User: A loop tryptophan, with a phenylalanine two residues along, marks this site on a Candida protein containing a large ribosomal subunit protein eL14 domain.

The target sequence is MSSTVKAANWRFVEVGRIVLVENKDLATIVEIIDQKRALIDGPKVPRQAISLAKVTLTPIVLPNLPRGARSATVQKKWAASEVDNKWSSSAWAKKLATKERRSQLSDFERFQVMVLKKQRRYATKKALAKA

The starting minibinder is GPDYVSFKISPPPSSSDYSNLEPTAEYEITPDEDGKYKLKVSASVKDKKTGETYSGSKTIKVSKPPRVKLHARFDEDGNIIVDIFLLN

In silico complex, binder last:
């Protein structure tokens, strides 16, 4: 059985590319370290090296970001490109916000499931002991 | 099995302006021998300014159908590199 899948997020890894880190916060690529890693920096993401497997590429690119740019330069370019506005208006950002809201509401449900599982296991153990 | 594989598309694009380059990629997973699979990645980049197309493909054997993440980048000579991340 085979299936063909279009790669919806296949874009260039380049200095200035805005990336979504672990489906949470946005950062920009400041420098490409090697085939697997890049140096990233963003308003909510401290300057750090990260595996490119952990990021998702966005269509947003900061133009003319110098290689190795300092955080102040990143902040200036970020504001000039209106990254936050472009992101907040995207369907992708809206989906992530909805998913986050549902995840928070489900914490009580996960606790309830754990309680029910404990009760079920006790009932099963009791029934087996009578056999 | 590998968690990362890459391949090169040559020659380098004549344009250095990434906004003129329209990347597309797709992958196909097919059964292979002994419960294993083949993953074929096909990538194409069209230069909208010149009309030139740069394409390539790579086939990898994998033990199970992977989640696949694809990135494009340039090497130091300007060739397009297709990065294939195989995720659990």
């Amino acid at each position: 059985m085979s299936s063909t899948v279009k790669a919806a997020n296949w874009r260039f890894v380049e200095v200035g590319r805005i990336v979504l880190v672990e489906n949470k916060d946005l950062a920009t690529i400041v420098e490409i370290i090697d085939q697997k890693r890049a140096l990233i920096d963003g308003p909510k993401v401290p300057r750090q090296a990260i595996s490119l497997a952990k990021v998702t590429l966005t269509p947003i690119v900061l133009p003319n970001l110098p290689r190795g740019a300092r955080s102040a330069t990143v902040q200036k370019k970020w504001a000039a490109s209106e990254v936050d506005n472009k992101w907040s208006s995207s369907a992708w950002a809206k989906k992530l916000a909805t998913k986050e809201r549902r995840s928070q509401l489900s914490d009580f449900e996960r606790f309830q499931v754990m309680v029910l599982k404990k009760q079920r296991r006790y009932a099963t153990k009791k029934a087996l002991a009578k056999a | 099995g590998p968690d990362y594989v890459s391949f090169k598309i040559s020659p380098p694009p004549s344009s250095s302006d990434y906004s003129n380059l329209e990347p597309t990629a797709e992958y196909e997973i097919t059964p292979d021998e002994d419960g294993k699979y083949k993953l074929k990645v096909s990538a194409s980049v069209k230069d909208k300014k010149t009309g030139e197309t740069y394409s390539g493909s790579k086939t990898i054997k994998v033990s199970k159908p992977p989640r696949v993440k694809l990135h494009a980048r340039f090497d130091e000579d300007g060739n397009i590199i297709v990065d294939i991340f195989l995720l659990n």

How do they meet?

Expert: Binder side chains gather around the target's W10 and F12, while binder strands 2 and 5 hydrogen-bond to the target's backbone. All structures and outcomes here are computed, and none is measured.

User: What happens with L70I? The binder's L70, on strand 5, rests against target A7 and W10.

Expert: Predicted binding is weaker, and no reliable pose emerges. Isoleucine branches closer to the backbone, which may fit poorly beside the tryptophan.

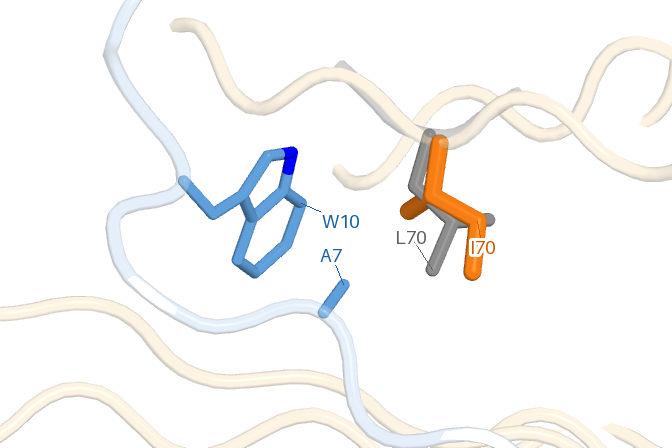
L70I near target A7 and W10, with the old side chain gray, the new one orange and target residues blue. In every panel, a dashed line is a polar contact in that particular model; some don't hold up in repeat predictions, and the text doesn't count them.

User: And Y18M/A72S? Loop residue Y18 touches target F12 and E14. A72, on strand 5, contacts target W10 and F12 and shares backbone hydrogen bonds with R11 and V13.

Expert: Predicted affinity decreases. The variant has no dependable placement, and either substitution could be responsible.

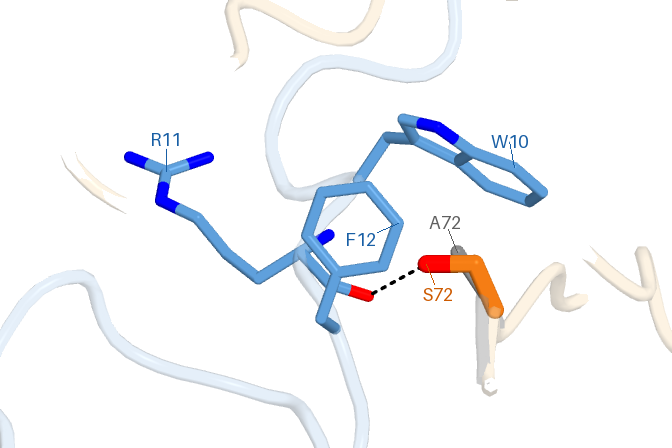
A72S beside target W10, R11 and F12.

User: K69F/A72F changes that alanine along with strand 5's K69, which touches target A53 and hydrogen-bonds to the backbone of A53 and V55.

Expert: The calculation disfavors the pair, leaving the pose uncertain. Lost hydrogen bonds or crowding by the rings could explain it.

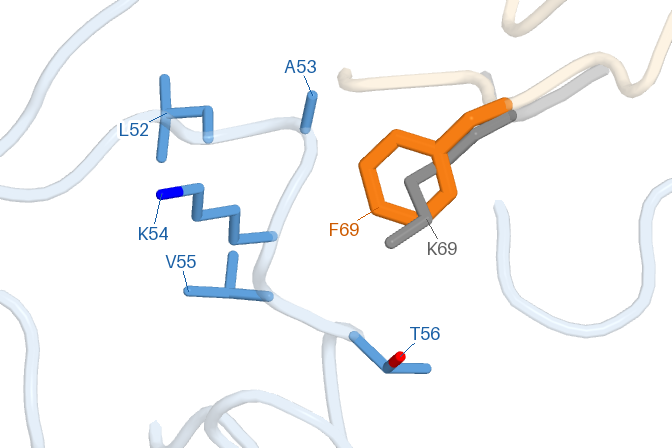
K69F near target L52 through T56, with the variant laid onto the earlier design's pose.

User: What about A72R, at the same spot against target W10 and F12?

Expert: It is predicted to be damaging, with no convincing complex. A long, charged side chain probably lacks room where the backbones meet.

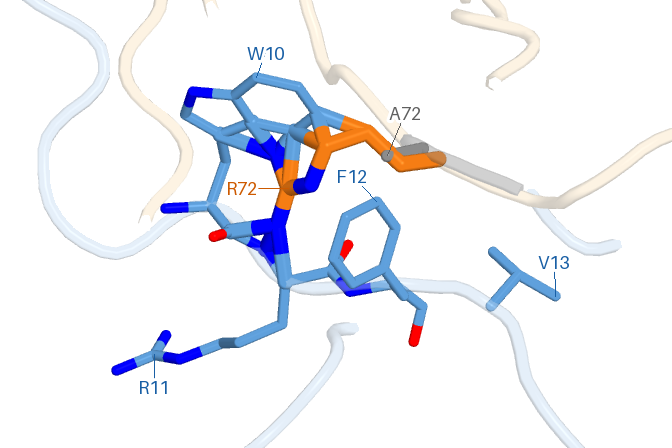
A72R with target W10, R11, F12 and V13.

User: Y18N/H71I replaces the tyrosine by target F12 and E14, plus strand 5's H71, which touches target V13, L52 and L57 and has a backbone hydrogen bond to W10.

Expert: Predicted binding weakens. Without a trustworthy pose, the contacts cannot say which ring is missed.

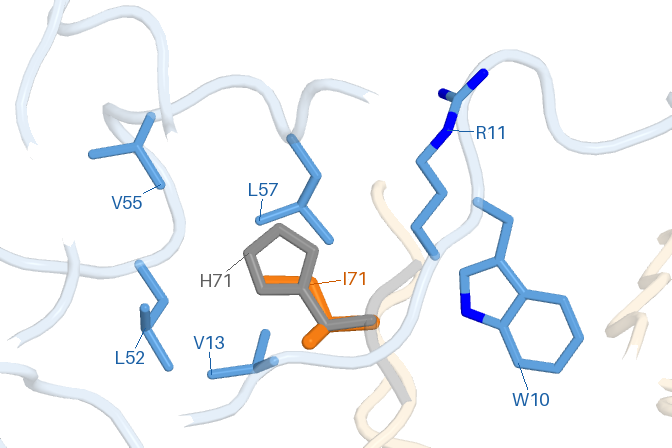
H71I among target W10, R11, V13, L52, V55 and L57.

User: Suppose A72F alone replaces the methyl group against target W10 and F12.

Expert: Predicted affinity decreases, and the binder finds no clear position. Aromatic neighbors apparently do not make up for the added bulk.

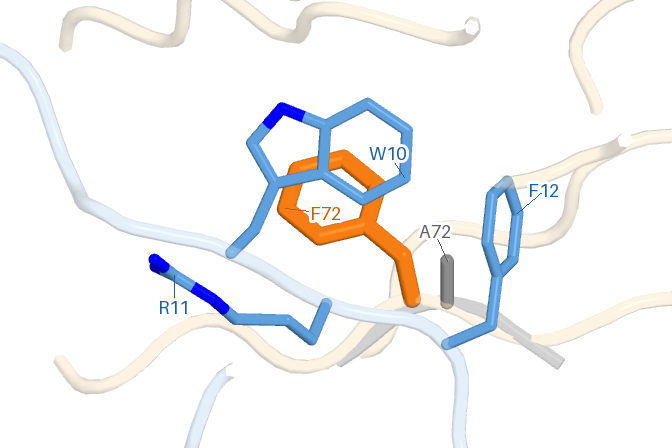
A72F beside target W10, R11 and F12.

User: How does A43L/A72S fare? A43, on strand 3, touches target W10, as A72 does.

Expert: It is disfavored by the calculation, with no reliable arrangement. Both side chains grow, so either might crowd the tryptophan.

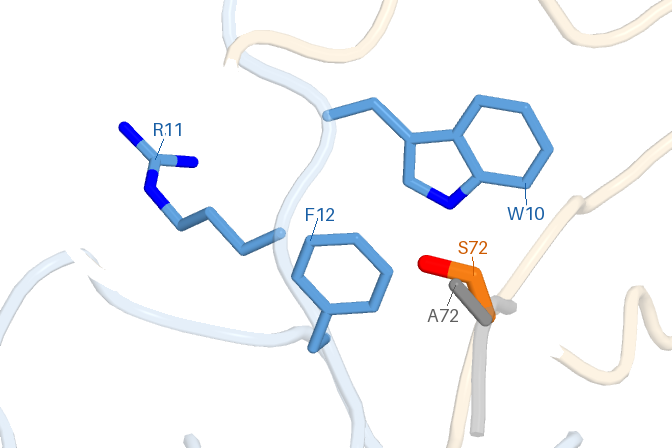
A72S with target W10, R11 and F12.

User: And K69L, at the lysine bonded to the backbone of target A53 and V55?

Expert: Predicted binding is weaker than for the start, which remains the working design. The pose is unresolved, but leucine's side chain cannot donate hydrogen bonds, a plausible cost.

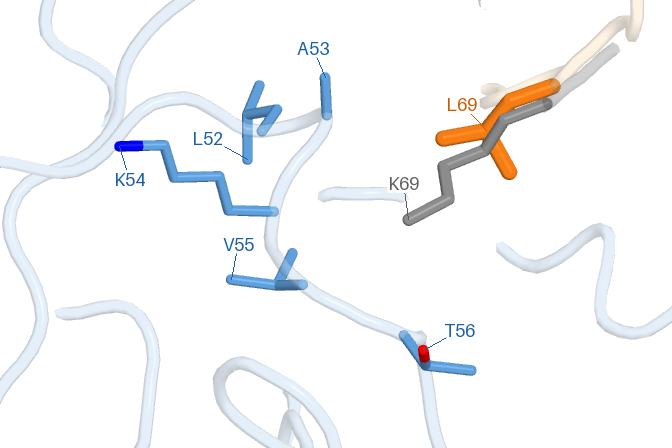
K69L near target L52 through T56.

User: What does A72G do, removing the methyl group against target W10 and F12?

Expert: Predicted affinity increases greatly, and this becomes the working design. G72 gives up those ring contacts but keeps its backbone bonds to target R11 and V13. Strand 2 also shifts: binder A25 bonds to target A8 instead of A7, and binder Y27 leaves target V5. The likely inference is that even a methyl group crowds this junction, consistent with the larger residues tried here.

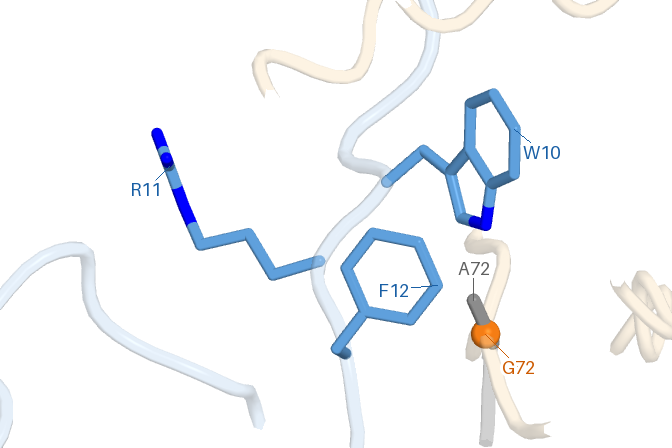
A72G beside target W10, R11 and F12.

User: On that background, what about D3H/A25L? Loop residue D3 only grazes target K36, while A25 lies against target W10 and pairs with A8.

Expert: Predicted binding is much weaker. H3 has no lasting contact. L25 touches target A7 and W10, and its backbone bond returns to A7. The larger side chain may displace strand 2, though the substitutions are not separated.

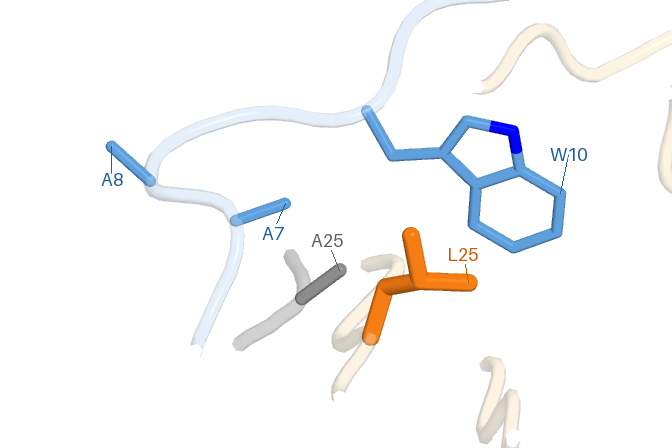
A25L near target A7, A8 and W10.

User: And A25Y alone, at that alanine by target A8 and W10?

Expert: The calculation disfavors it. Y25 also pairs with target A7 and touches A7 and W10, while binder Y27 moves its backbone bond from target K6 to V5. Bulk here seems to push the strand toward its earlier alignment.

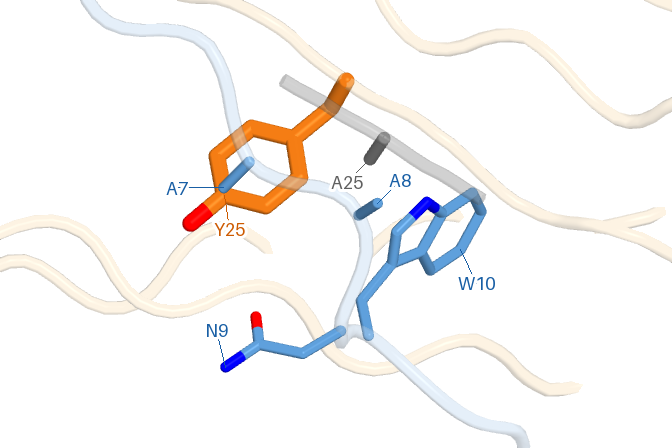
A25Y with target A7, A8, N9 and W10.

User: Consider R73M/I81Y. R73, on strand 5, touches target Q35, and I81, on strand 6, has no consistent partner.

Expert: Predicted binding is stronger, so both join A72G in the working design. M73 reaches target V13, I32, D34 and Q35. Y81 lies against that glutamine, and binder D83 now hydrogen-bonds to it. Flexible, uncharged methionine plausibly suits this partly hydrophobic patch, but the credit belongs to the pair.

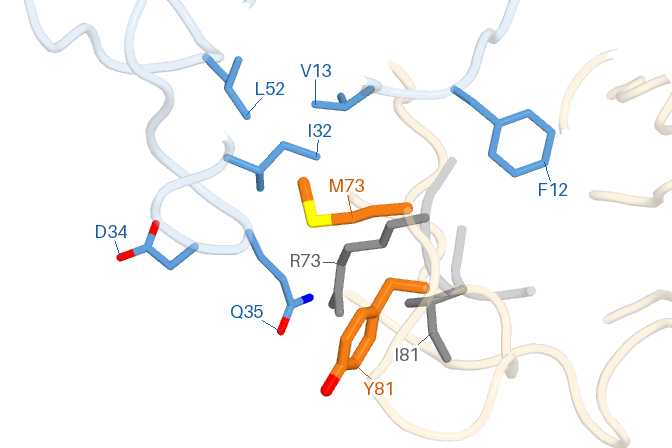
R73M/I81Y among target F12, V13, I32, D34, Q35 and L52.

User: What of P65E/H71F? Loop residue P65 makes no regular contact, and H71 sits against target V13, L52 and L57.

Expert: Predicted affinity decreases. E65 stays unengaged, while F71 keeps those neighbors and adds target V55 and a backbone hydrogen bond to W10. Binder T24 loses its bond to that tryptophan, but the contacts give no clear explanation.

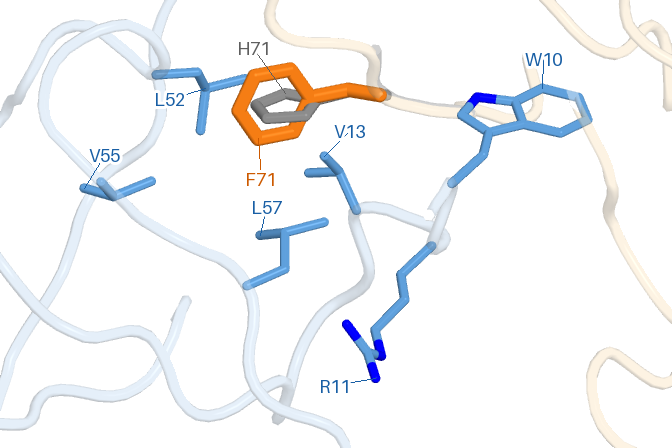
H71F near target W10, V13, L52, V55 and L57, with the old binder laid onto the new pose.

User: I80Y changes a strand 6 isoleucine touching both target W10 and F12. What follows?

Expert: It is predicted to be severely damaging. Y80 retains only target F12, and binder V45 also loses target W10. The larger, polar-tipped ring probably disrupts the close fit around the tryptophan.

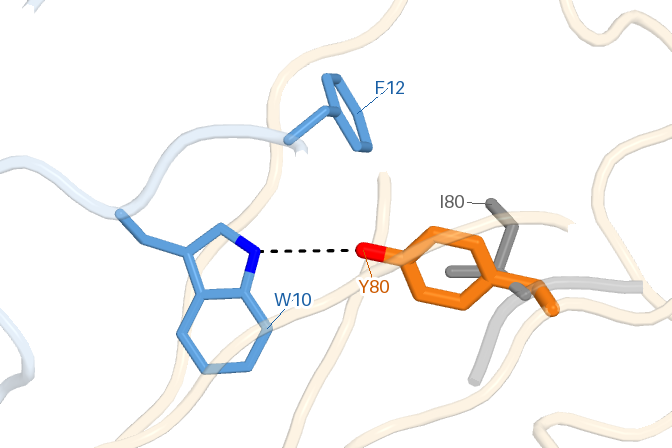
I80Y beside target W10 and F12.

User: And V45A/Y81L? V45, on strand 3, contacts target W10, and Y81 contacts target Q35.

Expert: Predicted binding is weaker. Both replacements keep their partners, but binder M73 loses target I32 and D34. Either smaller side chain may leave the interface looser.

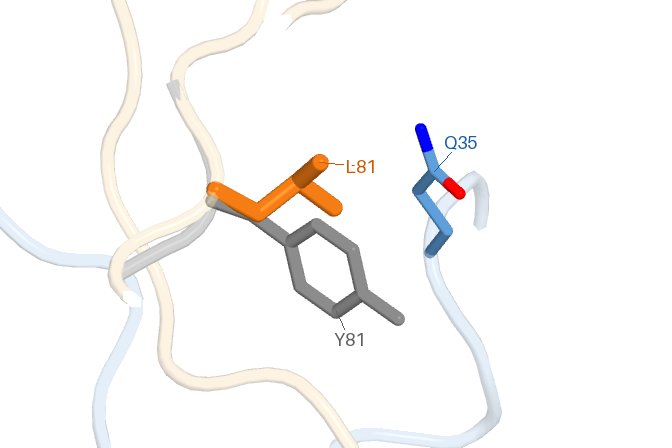
Y81L next to target Q35.

User: What does K69F do by itself, given the lysine's bonds to the backbone of target A53 and V55?

Expert: It is disfavored by the calculation. F69 meets target N9 instead, and binder M73 loses target I32 and D34. As with leucine, the missing hydrogen-bond donor is a likely cause.

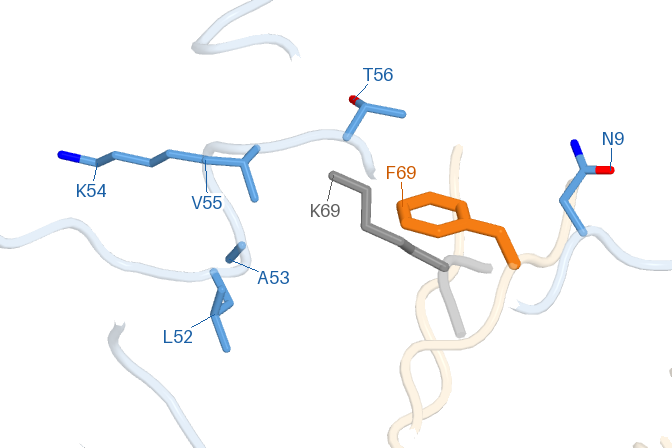
K69F with target N9 and L52 through T56.

User: How about V62L/H71F? V62, on strand 4, has no stable contact, while H71 touches target V13, L52 and L57.

Expert: Predicted affinity decreases. L62 gains no partner, and F71 again adds target V55 and the bond to W10. In both F71 variants, binder D83 stops resting against target Q35. That casts suspicion on phenylalanine, though it never appears alone.

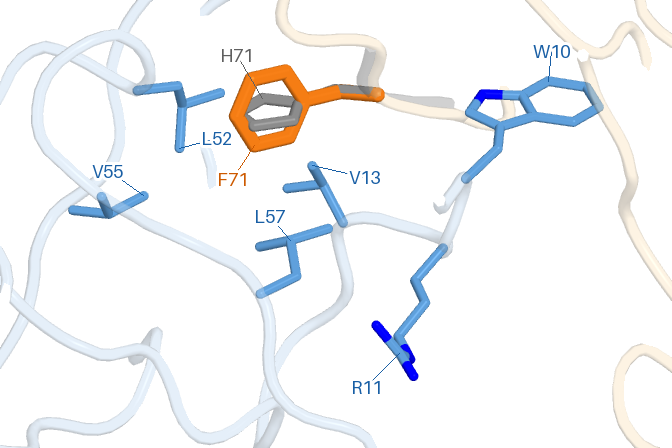
H71F among target W10, R11, V13, L52, V55 and L57.

User: And Y81N, replacing the ring against target Q35?

Expert: The calculation disfavors it. N81 hydrogen-bonds to the glutamine, but binder M73 loses target D34 and binder I80 loses target W10. The tyrosine's broad face may support its neighbors better than a small polar group does.

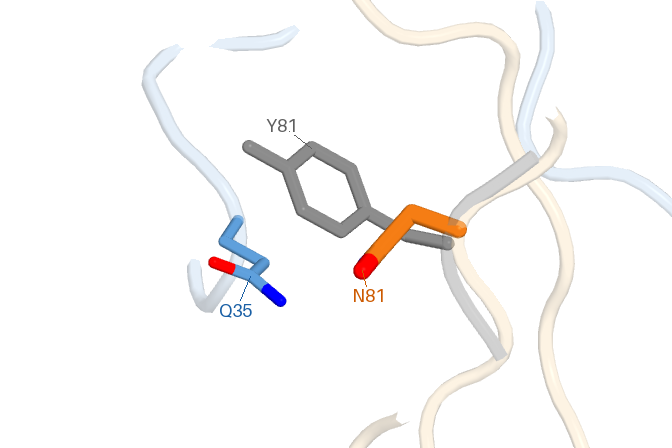
Y81N next to target Q35.

User: Which design comes out best overall?

Expert: The working design with A72G/R73M/I81Y, which has a confidently modelled interface and far stronger predicted binding than the start.

Its sequence is GPDYVSFKISPPPSSSDYSNLEPTAEYEITPDEDGKYKLKVSASVKDKKTGETYSGSKTIKVSKPPRVKLHGMFDEDGNIYVDIFLLN

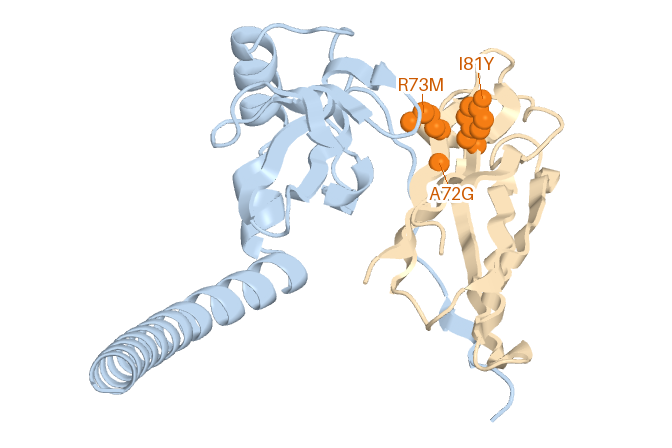
The whole final complex, target pale blue and binder pale orange, with side chains that differ from the start as orange spheres.

User: What does this target want from a binder?

Expert: The predictions favor a snug, largely nonpolar cradle for its two aromatic rings. Binder P23, A25, A43, V45, L70, I80 and V82 surround target W10, while binder Y18, L21, P23 and I80 cover target F12. For backbone pairing, they favor glycine at binder position 72 and alanine at 25.

Around that center, they favor lysine at 69 to hydrogen-bond with the target backbone, and methionine at 73 together with tyrosine at 81 near target Q35. Histidine at 71 looks worth keeping against the target's aliphatic patch, though that evidence comes only from paired substitutions.

They disfavor extra bulk at binder positions 25, 72 and 80, isoleucine at 70, hydrophobic replacements at 69, and trading the ring at 81 for a small polar side chain.